# Replacements in an antibody Fv against a GerMN domain-containing protein

The target was a GerMN domain-containing protein from Kutzneria albida DSM 43870: MAEPIPCEQTREVTVEVGVYDPVRGLARTWPQDYSLSFDVTPHGDVVIRGDKAGLRGLATQLLALAESDVPPRFHFRIDDFMLELDRGSMPVRIEQRD

The starting Fv, with heavy and light chains each numbered sequentially: VH: QVQLQQSGPELVRPGVSVKISCKGSGYLFKFFYIHWVKQSHAESLEWIGVIFPNLGLTNYNQKFKDKATMTVDISSSTAYLELARLTSEDSAIYYCARWELLVYAMDYWGQGTLVTVSS VL: DIVMTQTPKFLLVSAGDKVTITCKASQSVTDELTWYQQKPGQSPKLLIYYADSRYAGVPDRFTGSGYGTDFTFTISTVQAEDLAVYFCQQNSNAPLTFGGGTKVEIK

Computed backbone of the complex, before any changes:
């Protein structure tokens, strides 16, 4: 007998994201203490590692881009030299299309 | 209107320290990176480093690691650059600049602070 | 550090001329290349980001192109107000580095 996926197996999560404005920009909001890194395996797989705060922080950046009325082809980069990723992490470029 | 207002010019003797301020207004100061840039000559721009006010985290150009200290006061929306043990080679215009993540560049710059180290 | 070699160092041109400035990186910066304009007595202003994208309010006569190590900045029809020093800057790797600048003067 297959186990159904009931509606109570989901939850609503609320996050605050910056509102994009062409003059004021898009505010970048990260939690105070987190770990987040991106690596590429020898097989070419992307591995995203983070604690819960880091994973929520990444989700916040993705939602900020998705919820903003930014021009197509706008993108932003997350990297370790701006201290948003753990030392040694691969940089990440996130693009919104259409 | 986004504005970065820097403190006025400094004329100092060798060996002392100076602290330059950069007050941001017209945007959410806490959530935007601030870069500091040195201009020694009209054709010479050097990146000093970056600070993220929200996290208080810094990344310095190794060249300036023992010269410069970047701090912020979020309550006053002000970034600071302290330059230690000044020599004539530290004479320059120092800029603060806001980093905009979508263009990945410095989109608004302060007016610059002239530091003159006289012997 | 990534070295940005910008040429020429100086241009003296007439209004209406085409200006071409090149910037070469010592290693690939992909499209993470920015062009700034600094008019006399002013702070730098952002013109071109991501190698070829015009910042808001920048006139159509300013264009950028390139990818990897070789980049070109062009003013199609130079105007008197374009008298400035122009800088390229890479933001692919820390430390962020600037080209040596190109001073453009108008006869």
């Amino acid at each position: 007998m297959a186990e159904p996926i009931p509606c109570e197996q989901t939850r609503e999560v609320t996050v605050e994201v910056g509102v994009y404005d062409p003059v004021r920009g898009l505010a970048r909001t990260w939690p105070q203490d987190y770990s987040l890194s991106f690596d590429v395996t020898p097989h070419g797989d992307v591995v995203i590692r983070g604690d819960k705060a880091g994973l929520r922080g990444l989700a916040t950046q993705l939602l900020a881009l998705a919820e903003s009325d930014v021009p197509p082809r706008f993108h932003f980069r997350i990297d370790d030299f701006m201290l948003e990723l753990d030392r040694g992490s691969m940089p990440v470029r996130i693009e919104q299309r259409d | 209107q986004v504005q970065l207002q820097q403190s006025g010019p400094e004329l100092v003797r060798p060996g002392v320290s100076v602290k330059i301020s950069c007050k941001g207004s017209g945007y959410l100061f806490k959530f935007f990176y601030i870069h500091w840039v040195k201009q020694s000559h009209a054709e010479s721009l050097e990146w000093i480093g970056v600070i993220f006010p929200n996290l208080g985290l810094t990344n310095y150009n190794q060249k300036f690691k023992d010269k410069a200290t970047m701090t912020v006061d979020i309550s006053s929306s002000t970034a600071y650059l302290e330059l230690a043990r000044l020599t004539s080679e530290d004479s320059a215009i120092y800029y603060c600049a806001r980093w905009e993540l979508l263009v990945y560049a410095m989109d608004y710059w302060g007016q610059g602070t002239l530091v003159t180290v006289s012997s | 550090d990534i070295v940005m070699t910008q040429t020429p160092k100086f241009l003296l041109v007439s209004a209406g001329d085409k200006v071409t400035i090149t910037c070469k990186a010592s290693q690939s910066v992909t499209d993470e290349l920015t062009w700034y304009q600094q008019k006399p007595g002013q702070s730098p202003k952002l013109l071109i980001y991501y190698a070829d994208s015009r910042y808001a309010g920048v006139p159509d006569r300013f264009t950028g192109s390139g990818y990897g190590t070789d980049f070109t900045f062009t003013i199609s029809t130079v105007q008197a107000e374009d008298l400035a020093v122009y800088f390229c800057q890479q933001n692919s790797n820390a430390p962020l580095t600037f080209g040596g600048g190109t001073k453009v003067e108008i006869k």

Every gain, loss and tie described here, like every structure, was computed rather than measured.

## Trial 1

Light Asp31→Ser came with light Tyr50→Arg. The aspartate had formed a salt bridge with target Arg93, while the tyrosine lay against target His75 and hydrogen-bonded to it. The pair ranked far worse than the starting sequence and was dropped. No reliable complex emerged, but removing an acid and adding a base probably suited this arginine-bearing surface poorly.

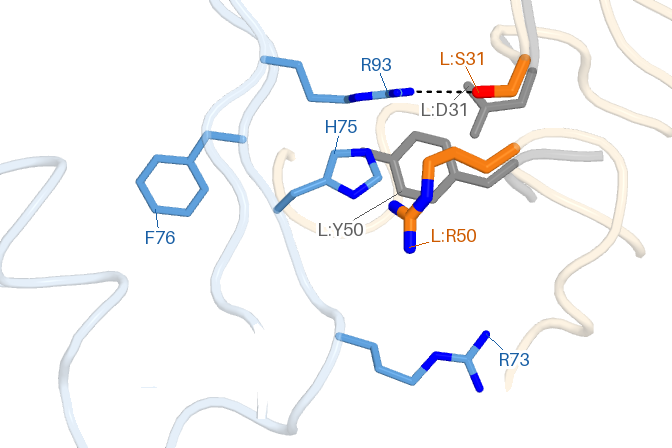
Light Asp31→Ser and Tyr50→Arg near target His75 and Arg93, with old side chains gray, new ones orange and target residues blue. Only one of the repeated predictions is pictured each time, with dashes for its possible hydrogen bonds; only those that persist from model to model count as bonds in the text.

## Trial 2

Light Ala94→Trp enlarged a side chain that had touched target Phe81. It underperformed the parent sequence in silico and was discarded. Its binding geometry was uncertain, though the space beside that phenylalanine may be too tight for an indole.

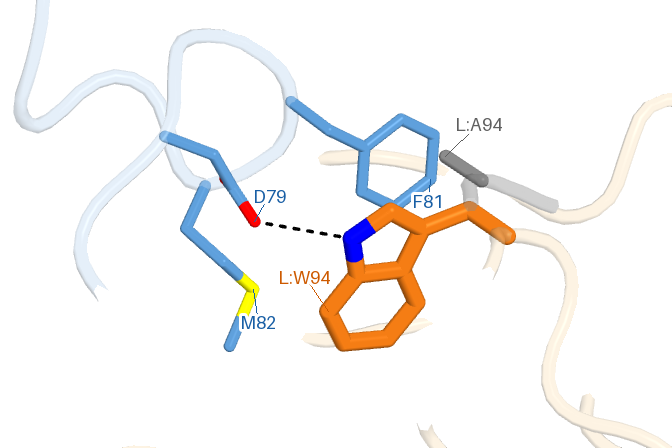
Light Ala94→Trp with target Asp79, Phe81 and Met82.

## Trial 3

Light Asp31→Glu lengthened the partner of target Arg93, and light Ser92→Asp altered a residue whose backbone hydrogen-bonded to target Arg77. The ranking hardly moved, so the parent sequence stayed. Both interactions survived, and light Asp92 added a salt bridge to target Arg77. Light Glu31, however, sat near target Glu95, where repulsion may have offset any benefit.

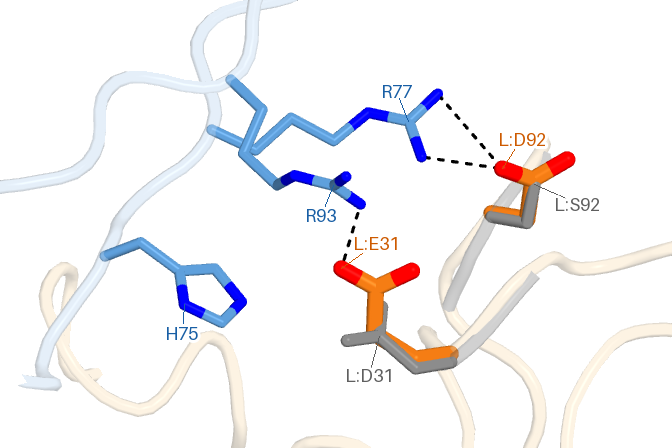
Light Asp31→Glu and Ser92→Asp with target Arg77 and Arg93.

## Trial 4

Heavy Phe31→Ser removed a ring lying along target Ala27, Arg28 and Thr29, while light Ala94→Thr changed the contact with target Phe81. This variant ranked far worse than the parent sequence and was rejected. It could not be placed with confidence. Lost aromatic packing, crowding by the branched threonine, or both could have been responsible.

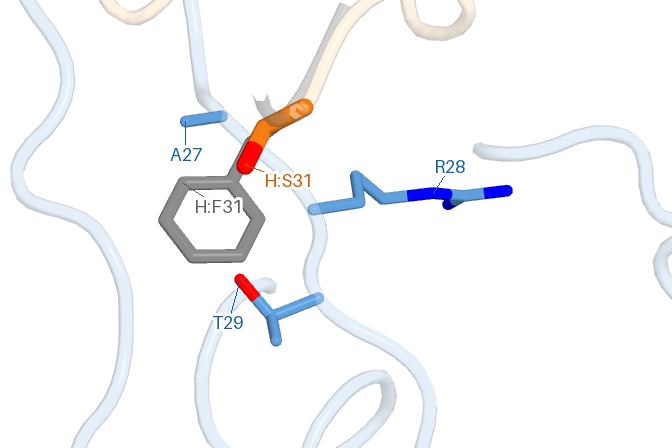
Heavy Phe31→Ser beside target Ala27, Arg28 and Thr29.

## Trial 5

Heavy Phe31→Tyr added a hydroxyl to that same ring, and heavy Leu55→Arg replaced a side chain resting on target Gln32. Together they outperformed the parent sequence in silico and were carried forward.

Heavy Tyr31 kept the packing, though not the backbone hydrogen bond to target Arg28. Heavy Arg55 lay against target Tyr34 and hydrogen-bonded to the backbone of target Gln32, Tyr34 and Leu83. A long hydrogen-bond donor plausibly suits exposed loop carbonyls better than leucine does, but neither replacement was tested alone.

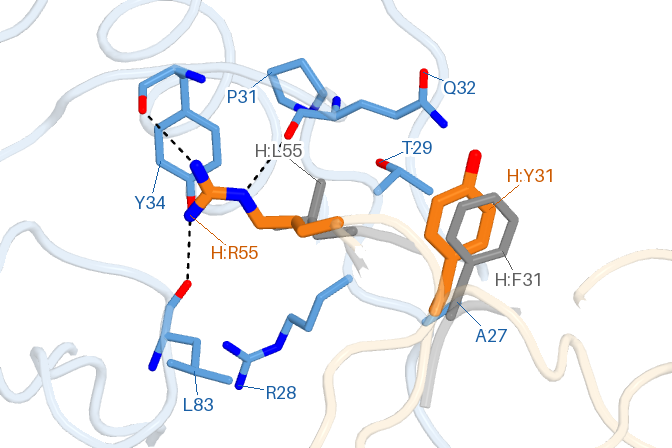
Heavy Phe31→Tyr and Leu55→Arg with target Arg28, Gln32, Tyr34 and Leu83.

## Trial 6

Heavy Phe32→Tyr and heavy Trp99→Phe exchanged aromatics that had covered target Gly25 to Ala27 and target Met82, respectively. The result ranked far worse, leaving the parent sequence in place. The tyrosine gained hydrogen bonds to the target backbone and the phenylalanine still reached target Met82, but heavy Tyr33 lost hold of target Glu84. These contacts did not readily explain so large a drop.

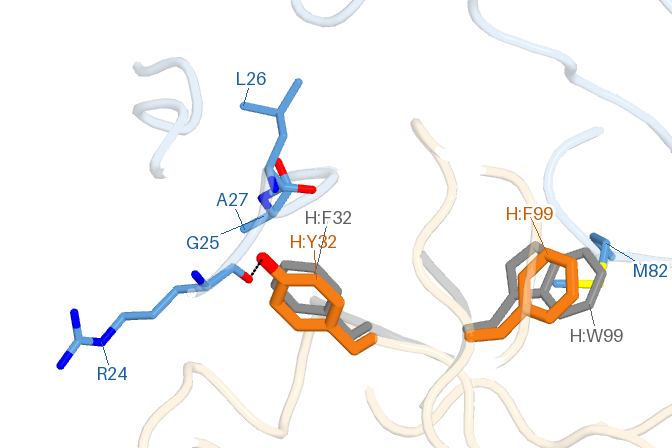
Heavy Phe32→Tyr and Trp99→Phe with target Arg24 to Ala27 and Met82.

## Trial 7

Heavy Phe52→Asp and heavy Asn54→Tyr changed two neighbors of target Trp30, the first having leaned on it and the second having bonded to its backbone. They ranked about level with the parent sequence and were not kept. The aspartate only grazed target Leu83, while the tyrosine met target Gln32 through packing and a backbone hydrogen bond. A loss and a gain may have cancelled.

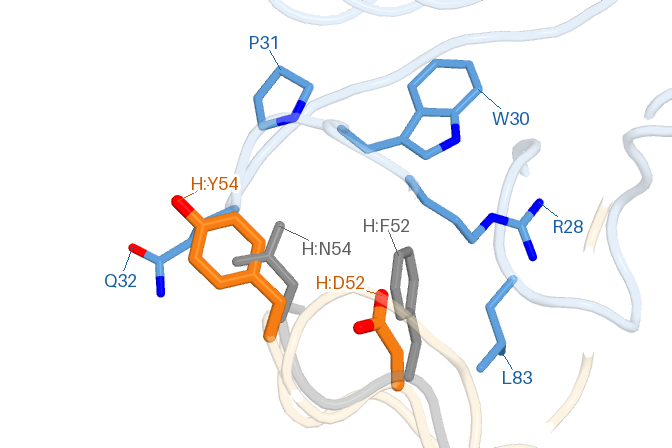
Heavy Phe52→Asp and Asn54→Tyr with target Trp30, Gln32 and Leu83.

## Trial 8

Heavy Asn54→Gln extended the amide bonded to the backbone of target Trp30, and light Glu32→Tyr removed a salt bridge to target Arg77. With the ranking essentially unchanged, the parent sequence was retained. The glutamine preserved the hydrogen bond, and the tyrosine settled against the arginine, suggesting that a ring could stand in for the charge.

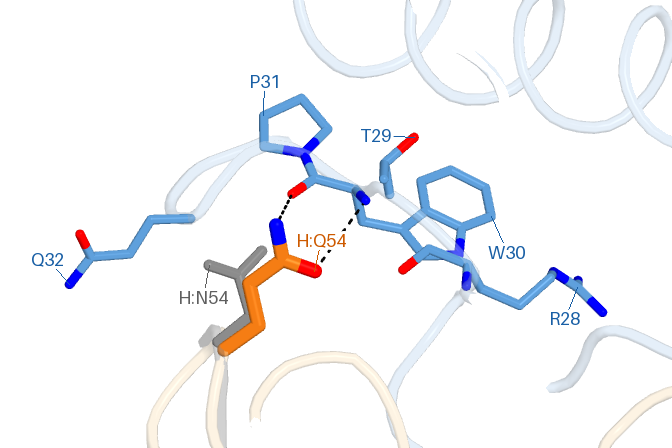
Heavy Asn54→Gln near target Trp30, Pro31 and Gln32.

## Trial 9

Heavy Tyr31→Arg replaced the ring along target Ala27 to Thr29. Heavy Leu102→Val shortened a side chain nestled among target Tyr20, Leu26, Val70, Phe74 and Phe76. In silico, the pair badly underperformed the parent sequence and was set aside. There was no trustworthy structure, but valine may have underfilled the hydrophobic pocket, and target Arg28 may have repelled the new arginine.

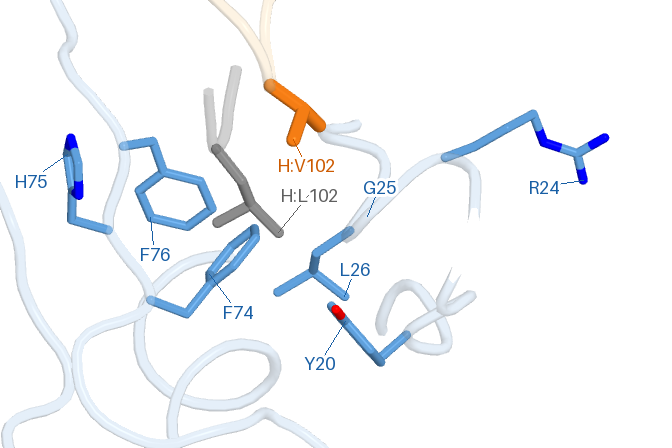
Heavy Leu102→Val among target Tyr20, Leu26, Phe74 and Phe76.

## Trial 10

Heavy Arg98→Asp reversed the charge of a residue bonded to the backbone of target Arg24, while light Tyr49→Phe trimmed a framework contact with target Phe74. The outcome was a near tie, and the parent sequence stood. The ring contact persisted, and the aspartate formed a salt bridge with target Arg24, perhaps balancing other heavy-chain contacts lost along target Val23 to Gly25.

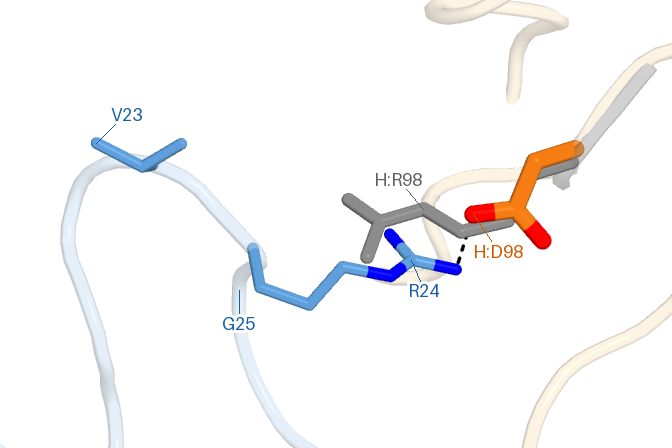
Heavy Arg98→Asp beside target Val23, Arg24 and Gly25.

## Trial 11

Heavy Thr58→Trp was paired with heavy Asn59→Val. The threonine had only brushed target Leu83, whereas the asparagine hydrogen-bonded to the backbone of target Phe81. Ranking far worse than the parent sequence, this variant went no further. Its placement was unresolved. Valine's side chain cannot make that bond, although the bulky tryptophan could also have disturbed the loop.

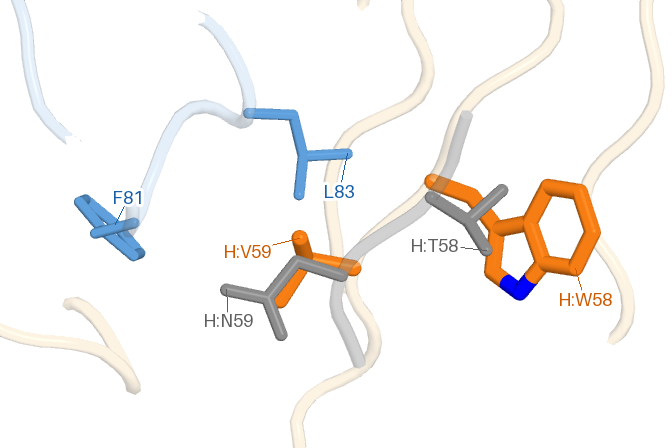
Heavy Thr58→Trp and Asn59→Val with target Phe81 and Leu83.

## Trial 12

Heavy Asn59→Phe and heavy Arg98→Tyr put rings in place of side chains bonded to the target backbone at Phe81 and Arg24, respectively. They too ranked far worse than the parent sequence and were abandoned. No dependable pose was found. Since heavy position 98 had tolerated aspartate, suspicion fell on losing the asparagine, though that change was never isolated.

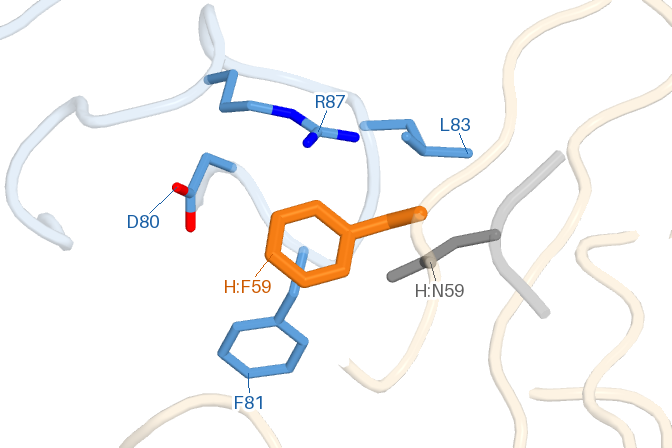
Heavy Asn59→Phe near target Phe81 and Leu83.

## Trial 13

Heavy Asn54→Met removed the amide bonded to target Trp30, and light Ser92→Trp enlarged the residue whose backbone held target Arg77. The design ranked neither clearly better nor worse than the parent sequence and was not adopted. The methionine skimmed target Trp30 and Gln32, while the tryptophan kept the backbone bond and lay against the arginine. Both positions appeared permissive.

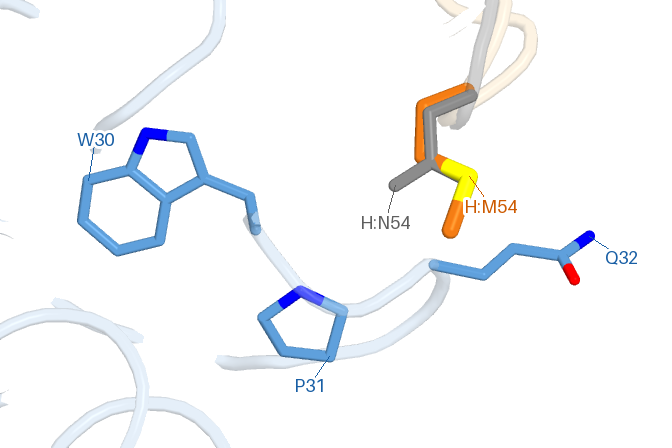
Heavy Asn54→Met with target Trp30, Pro31 and Gln32.

## Trial 14

Heavy Tyr33→Leu replaced a ring that had touched and hydrogen-bonded to target Met82 and Glu84, while heavy Asn54→Tyr again gave up the bond to target Trp30. The combination ranked better and became the parent sequence.

The leucine kept a nonpolar contact with target Met82, which light Leu96 now also reached. Heavy Tyr54 covered target Pro31 and Gln32, its backbone bonding to the latter. Improved packing may have outweighed the lost hydrogen bonds. The same tyrosine had given only a tie alongside heavy Asp52, so the credit could not be divided.

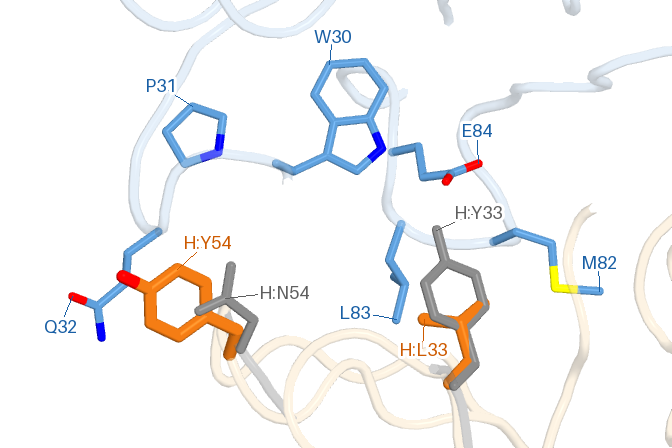
Heavy Tyr33→Leu and Asn54→Tyr with target Pro31, Gln32, Met82 and Glu84.

## Trial 15

Light Glu32→Tyr, now alone, replaced the acid that had rested against target Arg77 in a salt bridge. It outperformed the parent sequence in silico and was kept. The ring lay against the arginine, possibly gaining a cation–π interaction at a lower desolvation cost, although a few heavy-chain contacts were lost. In trial 8, the accompanying heavy Gln54 or the different background may have masked this benefit.

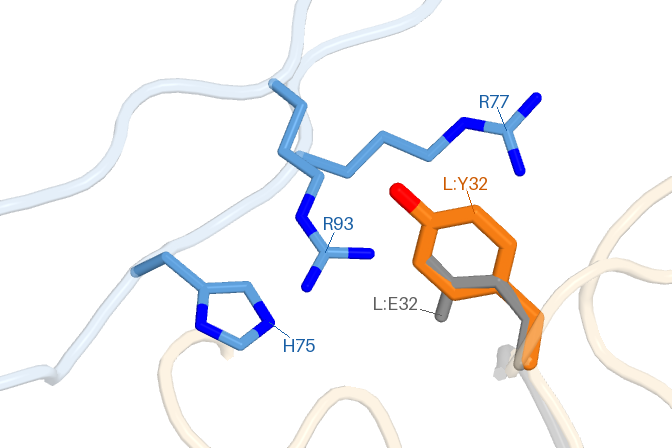
Light Glu32→Tyr with target His75, Arg77 and Arg93.

## What the predictions favor

The best design carried heavy Phe31→Tyr, Tyr33→Leu, Asn54→Tyr and Leu55→Arg, plus light Glu32→Tyr. It ranked far better than the start, with a confidently predicted interface: VH: QVQLQQSGPELVRPGVSVKISCKGSGYLFKYFLIHWVKQSHAESLEWIGVIFPYRGLTNYNQKFKDKATMTVDISSSTAYLELARLTSEDSAIYYCARWELLVYAMDYWGQGTLVTVSS VL: DIVMTQTPKFLLVSAGDKVTITCKASQSVTDYLTWYQQKPGQSPKLLIYYADSRYAGVPDRFTGSGYGTDFTFTISTVQAEDLAVYFCQQNSNAPLTFGGGTKVEIK

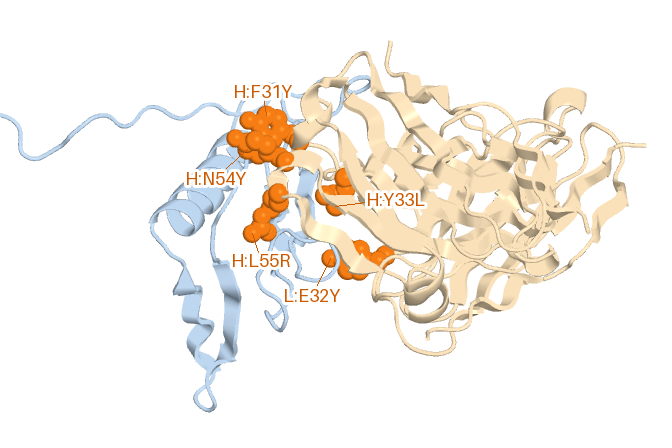
The final complex, with the target pale blue, the binder pale orange and side chains differing from the start as orange spheres.

The predictions favor a hydrophobic core, with heavy Leu101 and Leu102 against the patch around target Phe76, and heavy Leu33 and Trp99 on target Met82. Around it, they favor aromatics at heavy 31, 32 and 54 along the target loop from Gly25 to Gln32, and donors to the target backbone at heavy Arg55 and Asn59. On the light chain, the preferred arrangement sets Tyr32 against target Arg77, Tyr50 against target His75, an acid at 31 by target Arg93, and a small residue at 94 beside target Phe81.

They disfavor tryptophan at light 94. On the evidence of paired replacements only, they also argue against shortening heavy Leu102, losing heavy Asn59 or the ring at heavy 31, swapping the aromatics at heavy 32 and 99, and making the light-chain edge more positive. Designs with added salt bridges only tied, whereas those that advanced featured close packing or hydrogen bonds to the target's loop backbone.